# Mutating a nanobody against a PilZ domain-containing protein

The target is a PilZ domain-containing protein from Geobacteraceae.

Target sequence: MQEKRSFSRVGFRVSALVQSEDVVLKGEVRDLSLHGLYLETDQQIPIGAPVEVTIYLTDTEDPVVINVSGSVARSMPGGIGCIFEKMDVESFAHLRSVISYQGGDESKVMAEFAAFAAAKSHHV

Starting nanobody, numbered sequentially along the chain: QVQLQESGGGLVQPGSSLRLSCAASGFTLEDNRMHWVRQAPGKGPEWVSSISGGRGITNYATSVKGRFSISRDNPSKTLYLQMNSLRPEDSAVYYCARLFMELGGPPPTLLIYRGQGTQVTVSS

All structures and binding effects here are computed, based on how a structure prediction model judges the interface, and none is measured.

## Leu103→Phe and Ile112→Asn

These mutations in the binder's CDR3 loop make one aliphatic side chain aromatic and another polar. The starting design has no reliable placement on the target, so neither old residue has contacts we can assign. The model estimates that the pair diminishes binding.

The mutant is equally hard to place. Losing hydrophobic surface at 112 could matter, but the two effects cannot be separated. The starting sequence remains the working design.

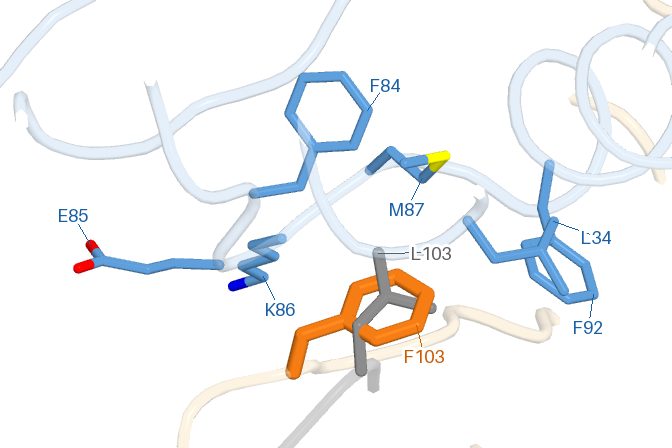
Leu103→Phe, with the old side chain gray, the new one orange and target residues, including Phe84, Met87 and Phe92, blue. The close-ups each come from a single predicted structure, whose polar contacts are dashed; some don't hold up in repeat predictions, and the text doesn't count them.

## Leu103→Asn

Binder Leu103, still without assignable partners, becomes an amide of similar size. Against the target, this mutant is predicted to perform worse than the working design.

No dependable pose emerges. Because polarity changes more than size, a reasonable inference is that the position prefers a hydrophobic side chain. Leucine stays.

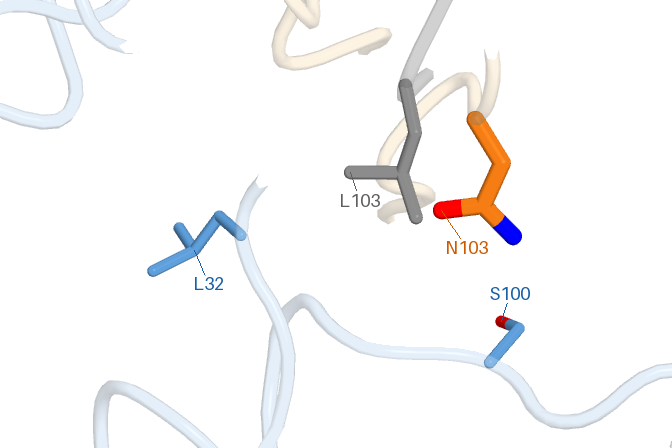
Leu103→Asn with target Leu32 and Ser100, the old binder overlaid on the new pose.

## Phe100→His and Thr109→Leu

This CDR3 pair makes the ring at 100 more polar and the side chain at 109 more hydrophobic. What the old residues touch is unknown. The predicted effect on binding is negative.

The mutant's placement is also uncertain, so contacts cannot explain the loss. Neither mutation is kept.

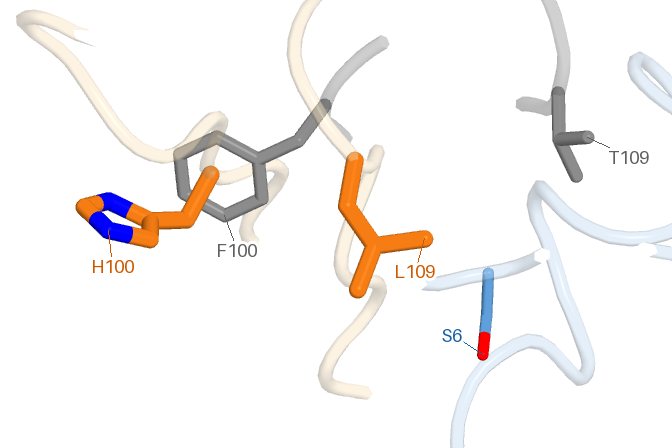
Phe100→His and Thr109→Leu with target Ser6, the old binder overlaid on the new pose.

## Leu99→Val

Binder Leu99, at the start of CDR3 and with no established contacts, becomes shorter and beta-branched. With this mutation, the binder appears in the model to hold the target less tightly.

There is no trustworthy complex to inspect. Both residues are hydrophobic, so reach or shape may be the issue. Leu99 is retained.

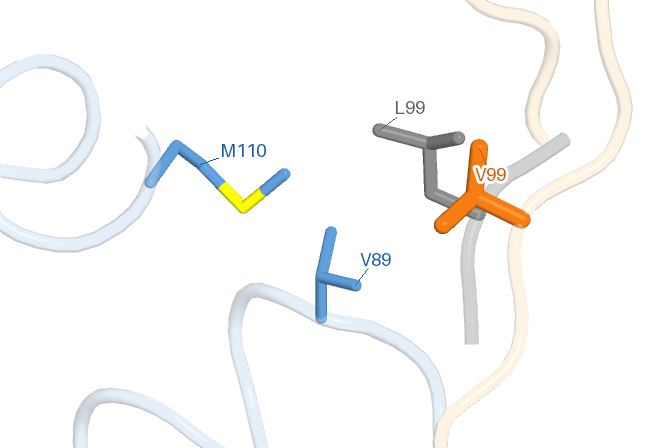
Leu99→Val with target Val89 and Met110.

## Pro108→Met and Ile112→Thr

Here CDR3 trades a rigid proline for flexible methionine, and an isoleucine for smaller, more polar threonine. Neither old residue has defined partners. Predicted binding deteriorates.

The pose remains unresolved. A looser loop or reduced hydrophobic surface could each contribute, and both mutations are dropped.

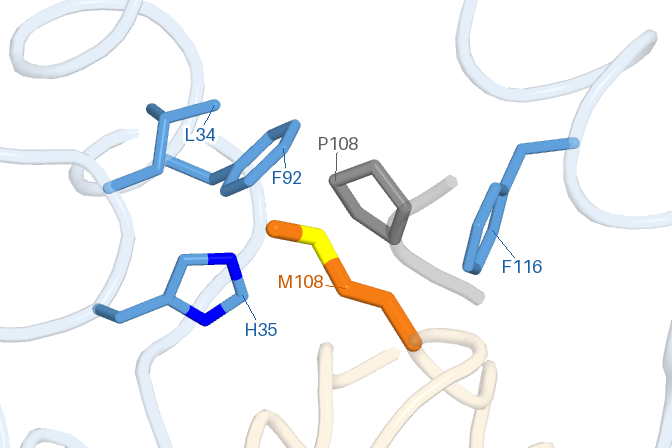
Pro108→Met with target Leu34, His35, Phe92 and Phe116.

## Leu99→Val and Tyr113→Asn

Valine at binder position 99 now comes with removal of the aromatic ring at the end of CDR3, again with no prior contacts to go on. The model estimates that this combination weakens binding.

It cannot place the mutant with confidence either. Since Leu99→Val is unfavorable alone, this says little about Tyr113→Asn. The working design is unchanged.

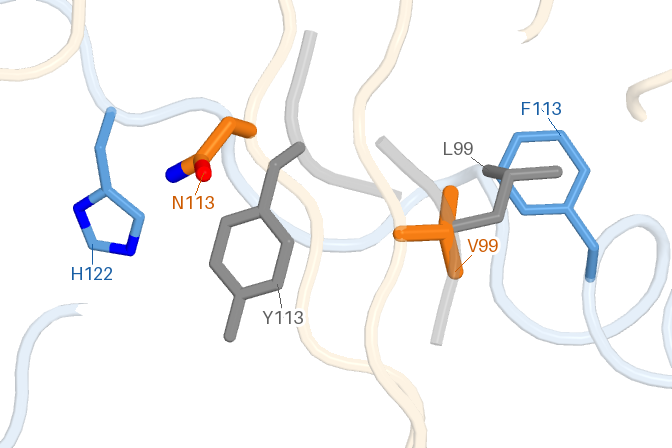
Leu99→Val and Tyr113→Asn with target Phe113 and His122, the old binder overlaid on the new pose.

## Phe100→Met and Ile112→Leu

Both CDR3 mutations preserve hydrophobicity while altering shape, at positions whose partners are undetermined. This mutant is predicted to fare worse against the target than the working design.

No convincing pose explains why, though hydrophobicity alone seems insufficient at one or both positions. Phe100 and Ile112 stay.

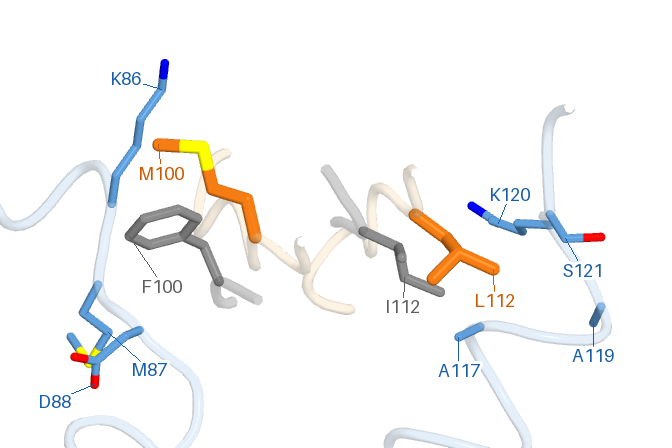
Phe100→Met and Ile112→Leu with target residues including Lys86, Met87, Asp88, Ala119 and Lys120.

## Gly104→Thr

Binder Gly104 in CDR3 has no side chain and no assignable contacts. Threonine adds a methyl and a hydroxyl on a branched carbon. The computed effect on binding is positive.

The complex now has a credible pose, with Thr104 resting against target Glu85. That contact may help, and replacing glycine probably also narrows the loop's range of conformations. This mutant becomes the working design.

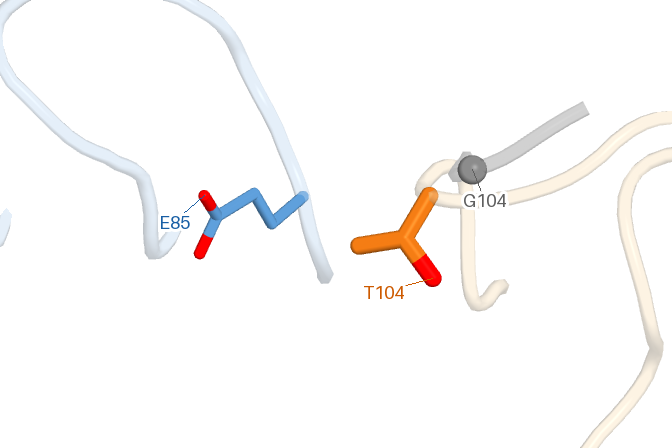
Gly104→Thr with target Glu85.

## Met101→Val

Valine replaces CDR3 Met101, which forms a backbone hydrogen bond with target Met87 and lies against target Val89, Phe92 and Phe113. With this mutation, the binder is predicted to hold the target more tightly.

Val101 keeps all those contacts, and binder Leu110 gains one with target Phe113. Valine favors an extended backbone and has less side-chain freedom to lose, so it plausibly supports strand pairing while covering the same hydrophobic patch. It is carried forward with Thr104.

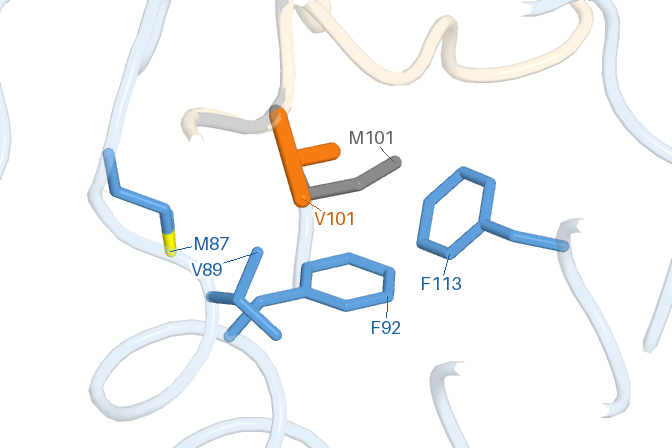
Met101→Val with target Met87, Val89, Phe92 and Phe113.

## Leu103→Trp and Pro108→Tyr

Two large aromatics enter CDR3. Binder Leu103 touches target Phe84, Glu85 and Phe92 and pairs with the Glu85 backbone, while binder Pro108 meets target Phe113. Predicted binding deteriorates sharply.

Trp103 retains leucine's contacts and adds target His35, Lys86 and Met87, and Tyr108 adds target Phe92 and Phe116. Binder Thr109 reaches target Ala119, but binder Trp47 loses target Glu106 and binder Thr104 loses target Glu85. Touching more residues need not mean fitting better: the bulk may displace the loop, or the loop may need proline's rigidity. Both mutations are discarded.

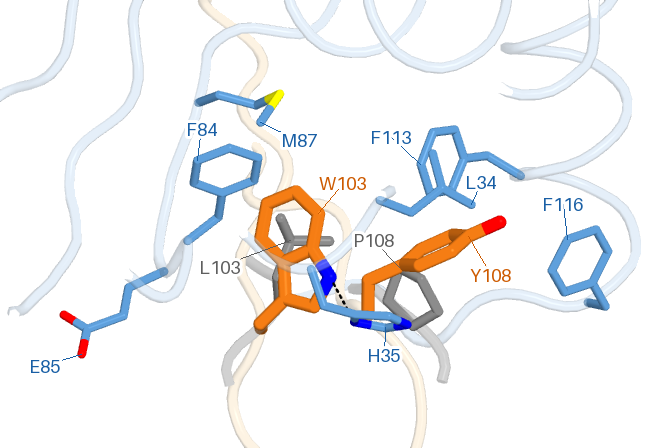
Leu103→Trp and Pro108→Tyr with target residues including His35, Phe84, Met87, Phe113 and Phe116.

## Phe100→Ile and Leu110→Asn

Binder Phe100 lies along target Lys86, Met87 and Asp88. Binder Leu110 contacts target Met110, Phe113 and Ala119, with backbone hydrogen bonds to Ala118 and Lys120. With isoleucine and asparagine at these CDR3 positions, the mutant is predicted to perform far worse than the working design.

The model no longer settles on a pose. An amide in a hydrophobic patch is a likely liability, although losing the broad ring at 100 could also hurt. Neither mutation is kept.

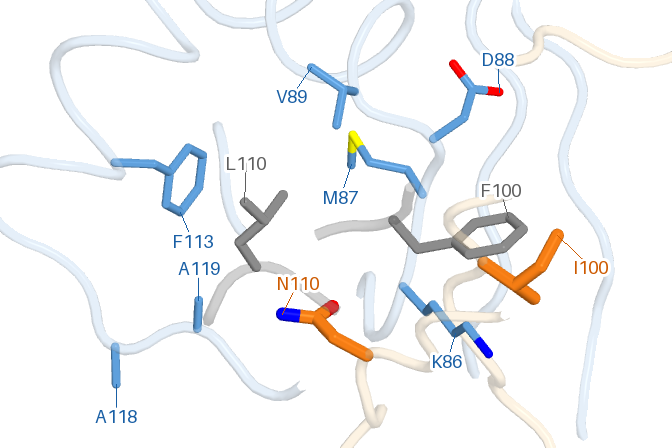
Phe100→Ile and Leu110→Asn overlaid on the earlier design's pose, with target residues including Lys86, Asp88, Phe113 and Ala119.

## Gly53→Ala and Glu102→Asp

Binder Gly53 in CDR2, which has no consistent target contact, gains a methyl. Binder Glu102 in CDR3, which only grazes target Glu85 and Lys86, is shortened. The predicted effect on binding is neutral.

Ala53 finds no steady partner, and Asp102 just brushes target Glu85. In the binder framework, Val37 and Pro45 pick up target Met110, and Pro45 also meets target Ala114. Meanwhile, binder Leu99 and Leu111 lose target Met110 and Lys120, respectively. Both mutated sites look peripheral, and the shifts elsewhere may offset each other. The working design stays as it is.

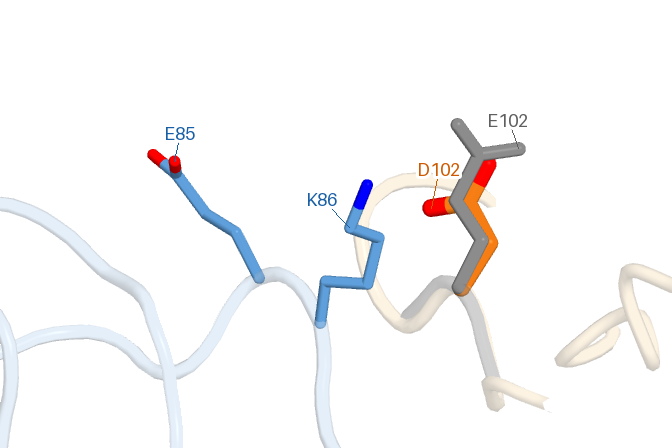
Glu102→Asp with target Glu85 and Lys86.

## Glu102→Asp

This mutant isolates the shortening of binder Glu102, with its glancing contacts to target Glu85 and Lys86. In the model, the binder appears to hold the target about as tightly as before.

Asp102 again only skims target Glu85. Binder Val37 and Pro45 gain target Met110, and binder Thr109 gains target Ala119, without evident benefit. The acid's length probably matters little because it is so loosely engaged. Glu102 stays.

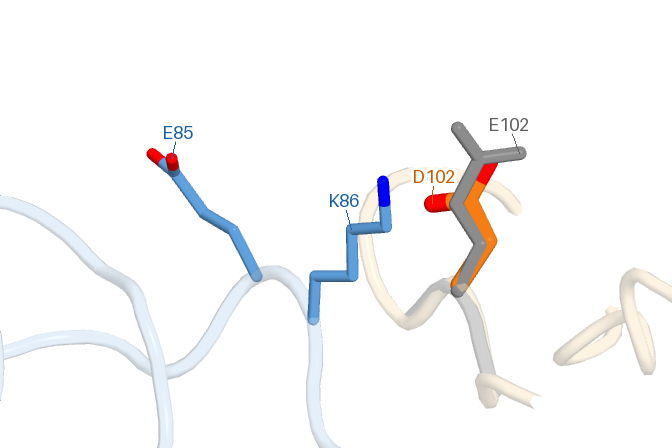
Glu102→Asp alone, with target Glu85 and Lys86.

## Arg33→Lys and Leu110→Trp

Binder Arg33 in CDR1 leans on target Glu90 and forms salt bridges with it and Glu106. Binder Leu110 sits against target Met110, Phe113 and Ala119 while pairing with the neighboring target backbone. After the switch to lysine and tryptophan, predicted binding falls steeply.

No reliable pose remains. Lysine preserves the charge, which makes crowding by tryptophan a tempting explanation, but this pair cannot establish it. Both mutations are dropped.

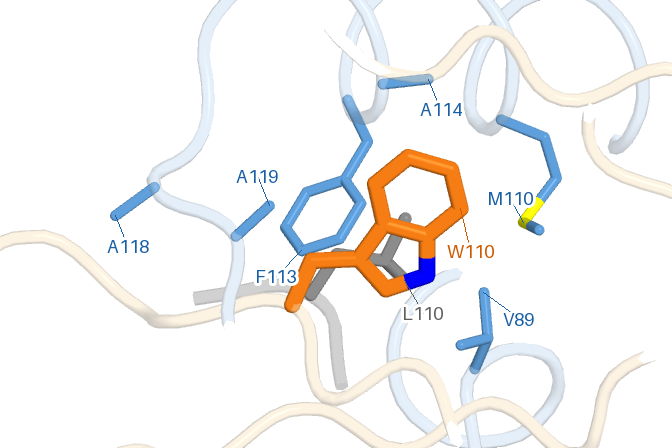
Leu110→Trp with target residues including Val89, Met110, Phe113 and Ala119.

## Leu103→Arg

A long, charged side chain replaces binder Leu103, which touches target Glu85 as well as Phe84 and Phe92. The model estimates that this greatly diminishes binding.

The mutant cannot be placed reliably. Despite the nearby glutamate, the side chain probably faces the aromatic rings, where burying a charge is costly. A preference for a medium-sized hydrophobe also fits the asparagine mutant and the pairs containing phenylalanine or tryptophan. Leu103 is retained.

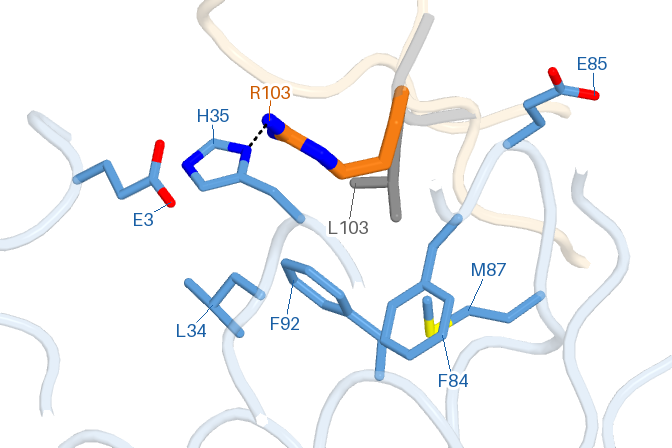
Leu103→Arg with target residues including Leu34, Phe84, Glu85, Met87 and Phe92.

## Ser50→Ala and Arg55→Leu

Two polar CDR2 residues become nonpolar. Binder Ser50 hydrogen-bonds to target Glu106, and binder Arg55 forms a salt bridge with Asp62 in a target loop. The mutant is predicted to perform on par with the working design.

Ala50 and Leu55 make only faint contact with those partners, and binder Leu99 loses target Met110. The original polar interactions may contribute little, as often happens where water competes for them. Neither mutation is carried forward.

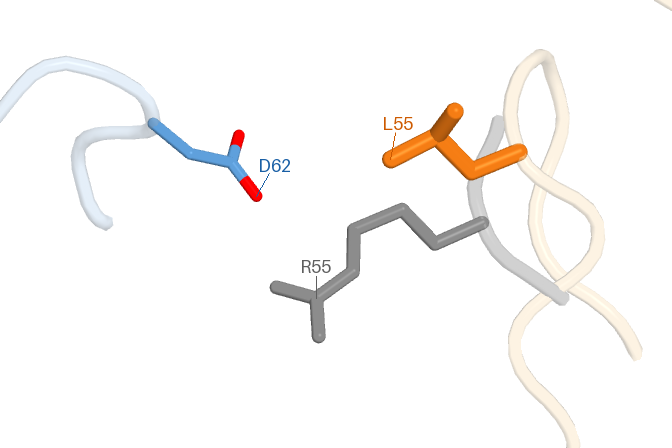
Arg55→Leu with target Asp62.

## Arg33→Asn and Thr109→Ile

Binder Arg33, salt-bridged to target Glu90 and Glu106, becomes a short neutral amide. Binder Thr109, which touches target Lys120, becomes more hydrophobic while staying beta-branched. The predicted effect on binding is positive.

Asn33 touches and hydrogen-bonds to target Glu90, and Ile109 spans target Ala118, Ala119 and Lys120. Binder His35 gains a hydrogen bond to target Glu90, and binder Val37 and Pro45 meet target Phe113. Along with the salt bridges, the binder loses Trp47's contacts with target Glu106 and Ser107, and Ser50's hydrogen bond to target Glu106.

Isoleucine may favor strand pairing, while the shorter residue at 33 may let the framework settle differently. Neither can take sole credit, and the earlier Thr109→Leu also came with another mutation. Both mutations join the working design.

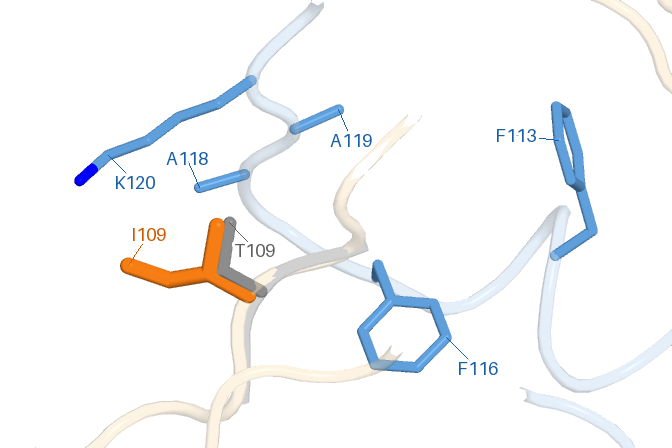
Thr109→Ile with target Phe113, Phe116, Ala118, Ala119 and Lys120.

## Arg33→Asn, Met101→Val, Gly104→Thr and Thr109→Ile together

The best design in the series carries these four mutations. It is predicted to bind far better than the start, with moderate confidence in the modelled interface.

Final sequence: QVQLQESGGGLVQPGSSLRLSCAASGFTLEDNNMHWVRQAPGKGPEWVSSISGGRGITNYATSVKGRFSISRDNPSKTLYLQMNSLRPEDSAVYYCARLFVELTGPPPILLIYRGQGTQVTVSS

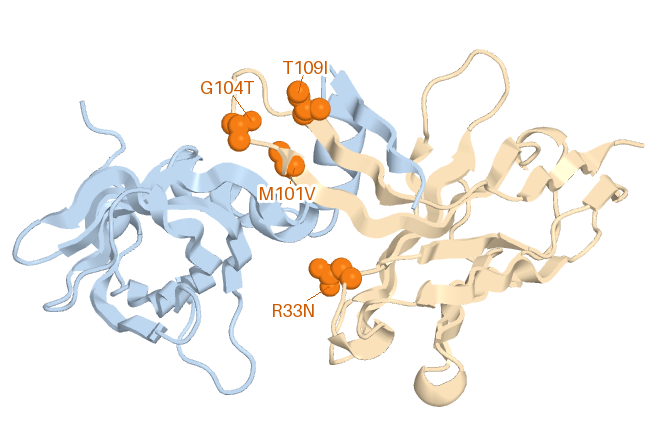
The whole final complex, with the target pale blue, the binder pale orange and side chains that differ from the start as orange spheres.

## What this target wants from a binder

The predictions favor a CDR3 that pairs its backbone with two target segments. Binder Leu99, Val101 and Leu103 hydrogen-bond to target Val89, Met87 and Glu85, respectively. Binder Leu110, Ile112 and framework Arg114 pair along target Ala118, Lys120, His122 and Val124.

Facing the target's hydrophobic patch of Phe84, Val89, Phe92, Phe113 and Phe116, the favored binder side chains are moderately sized and aliphatic: leucine at 99, 103 and 110, valine at 101, proline at 108 and isoleucine at 112. Single mutations support the choices at 99, 101 and 103, along with threonine over glycine at 104. The others rest on paired mutations, as do phenylalanine at 100, isoleucine at 109 and asparagine at 33 opposite target Glu90.

The predictions argue against polar or charged residues at binder position 103 and against shortening Leu99. Less directly, they disfavor large aromatics at 103, 108 or 110, and polar residues at 110 or 112. The mutations tried at 50, 53, 55 and 102 make little predicted difference, so the model appears to value backbone pairing and hydrophobic fit above peripheral salt bridges.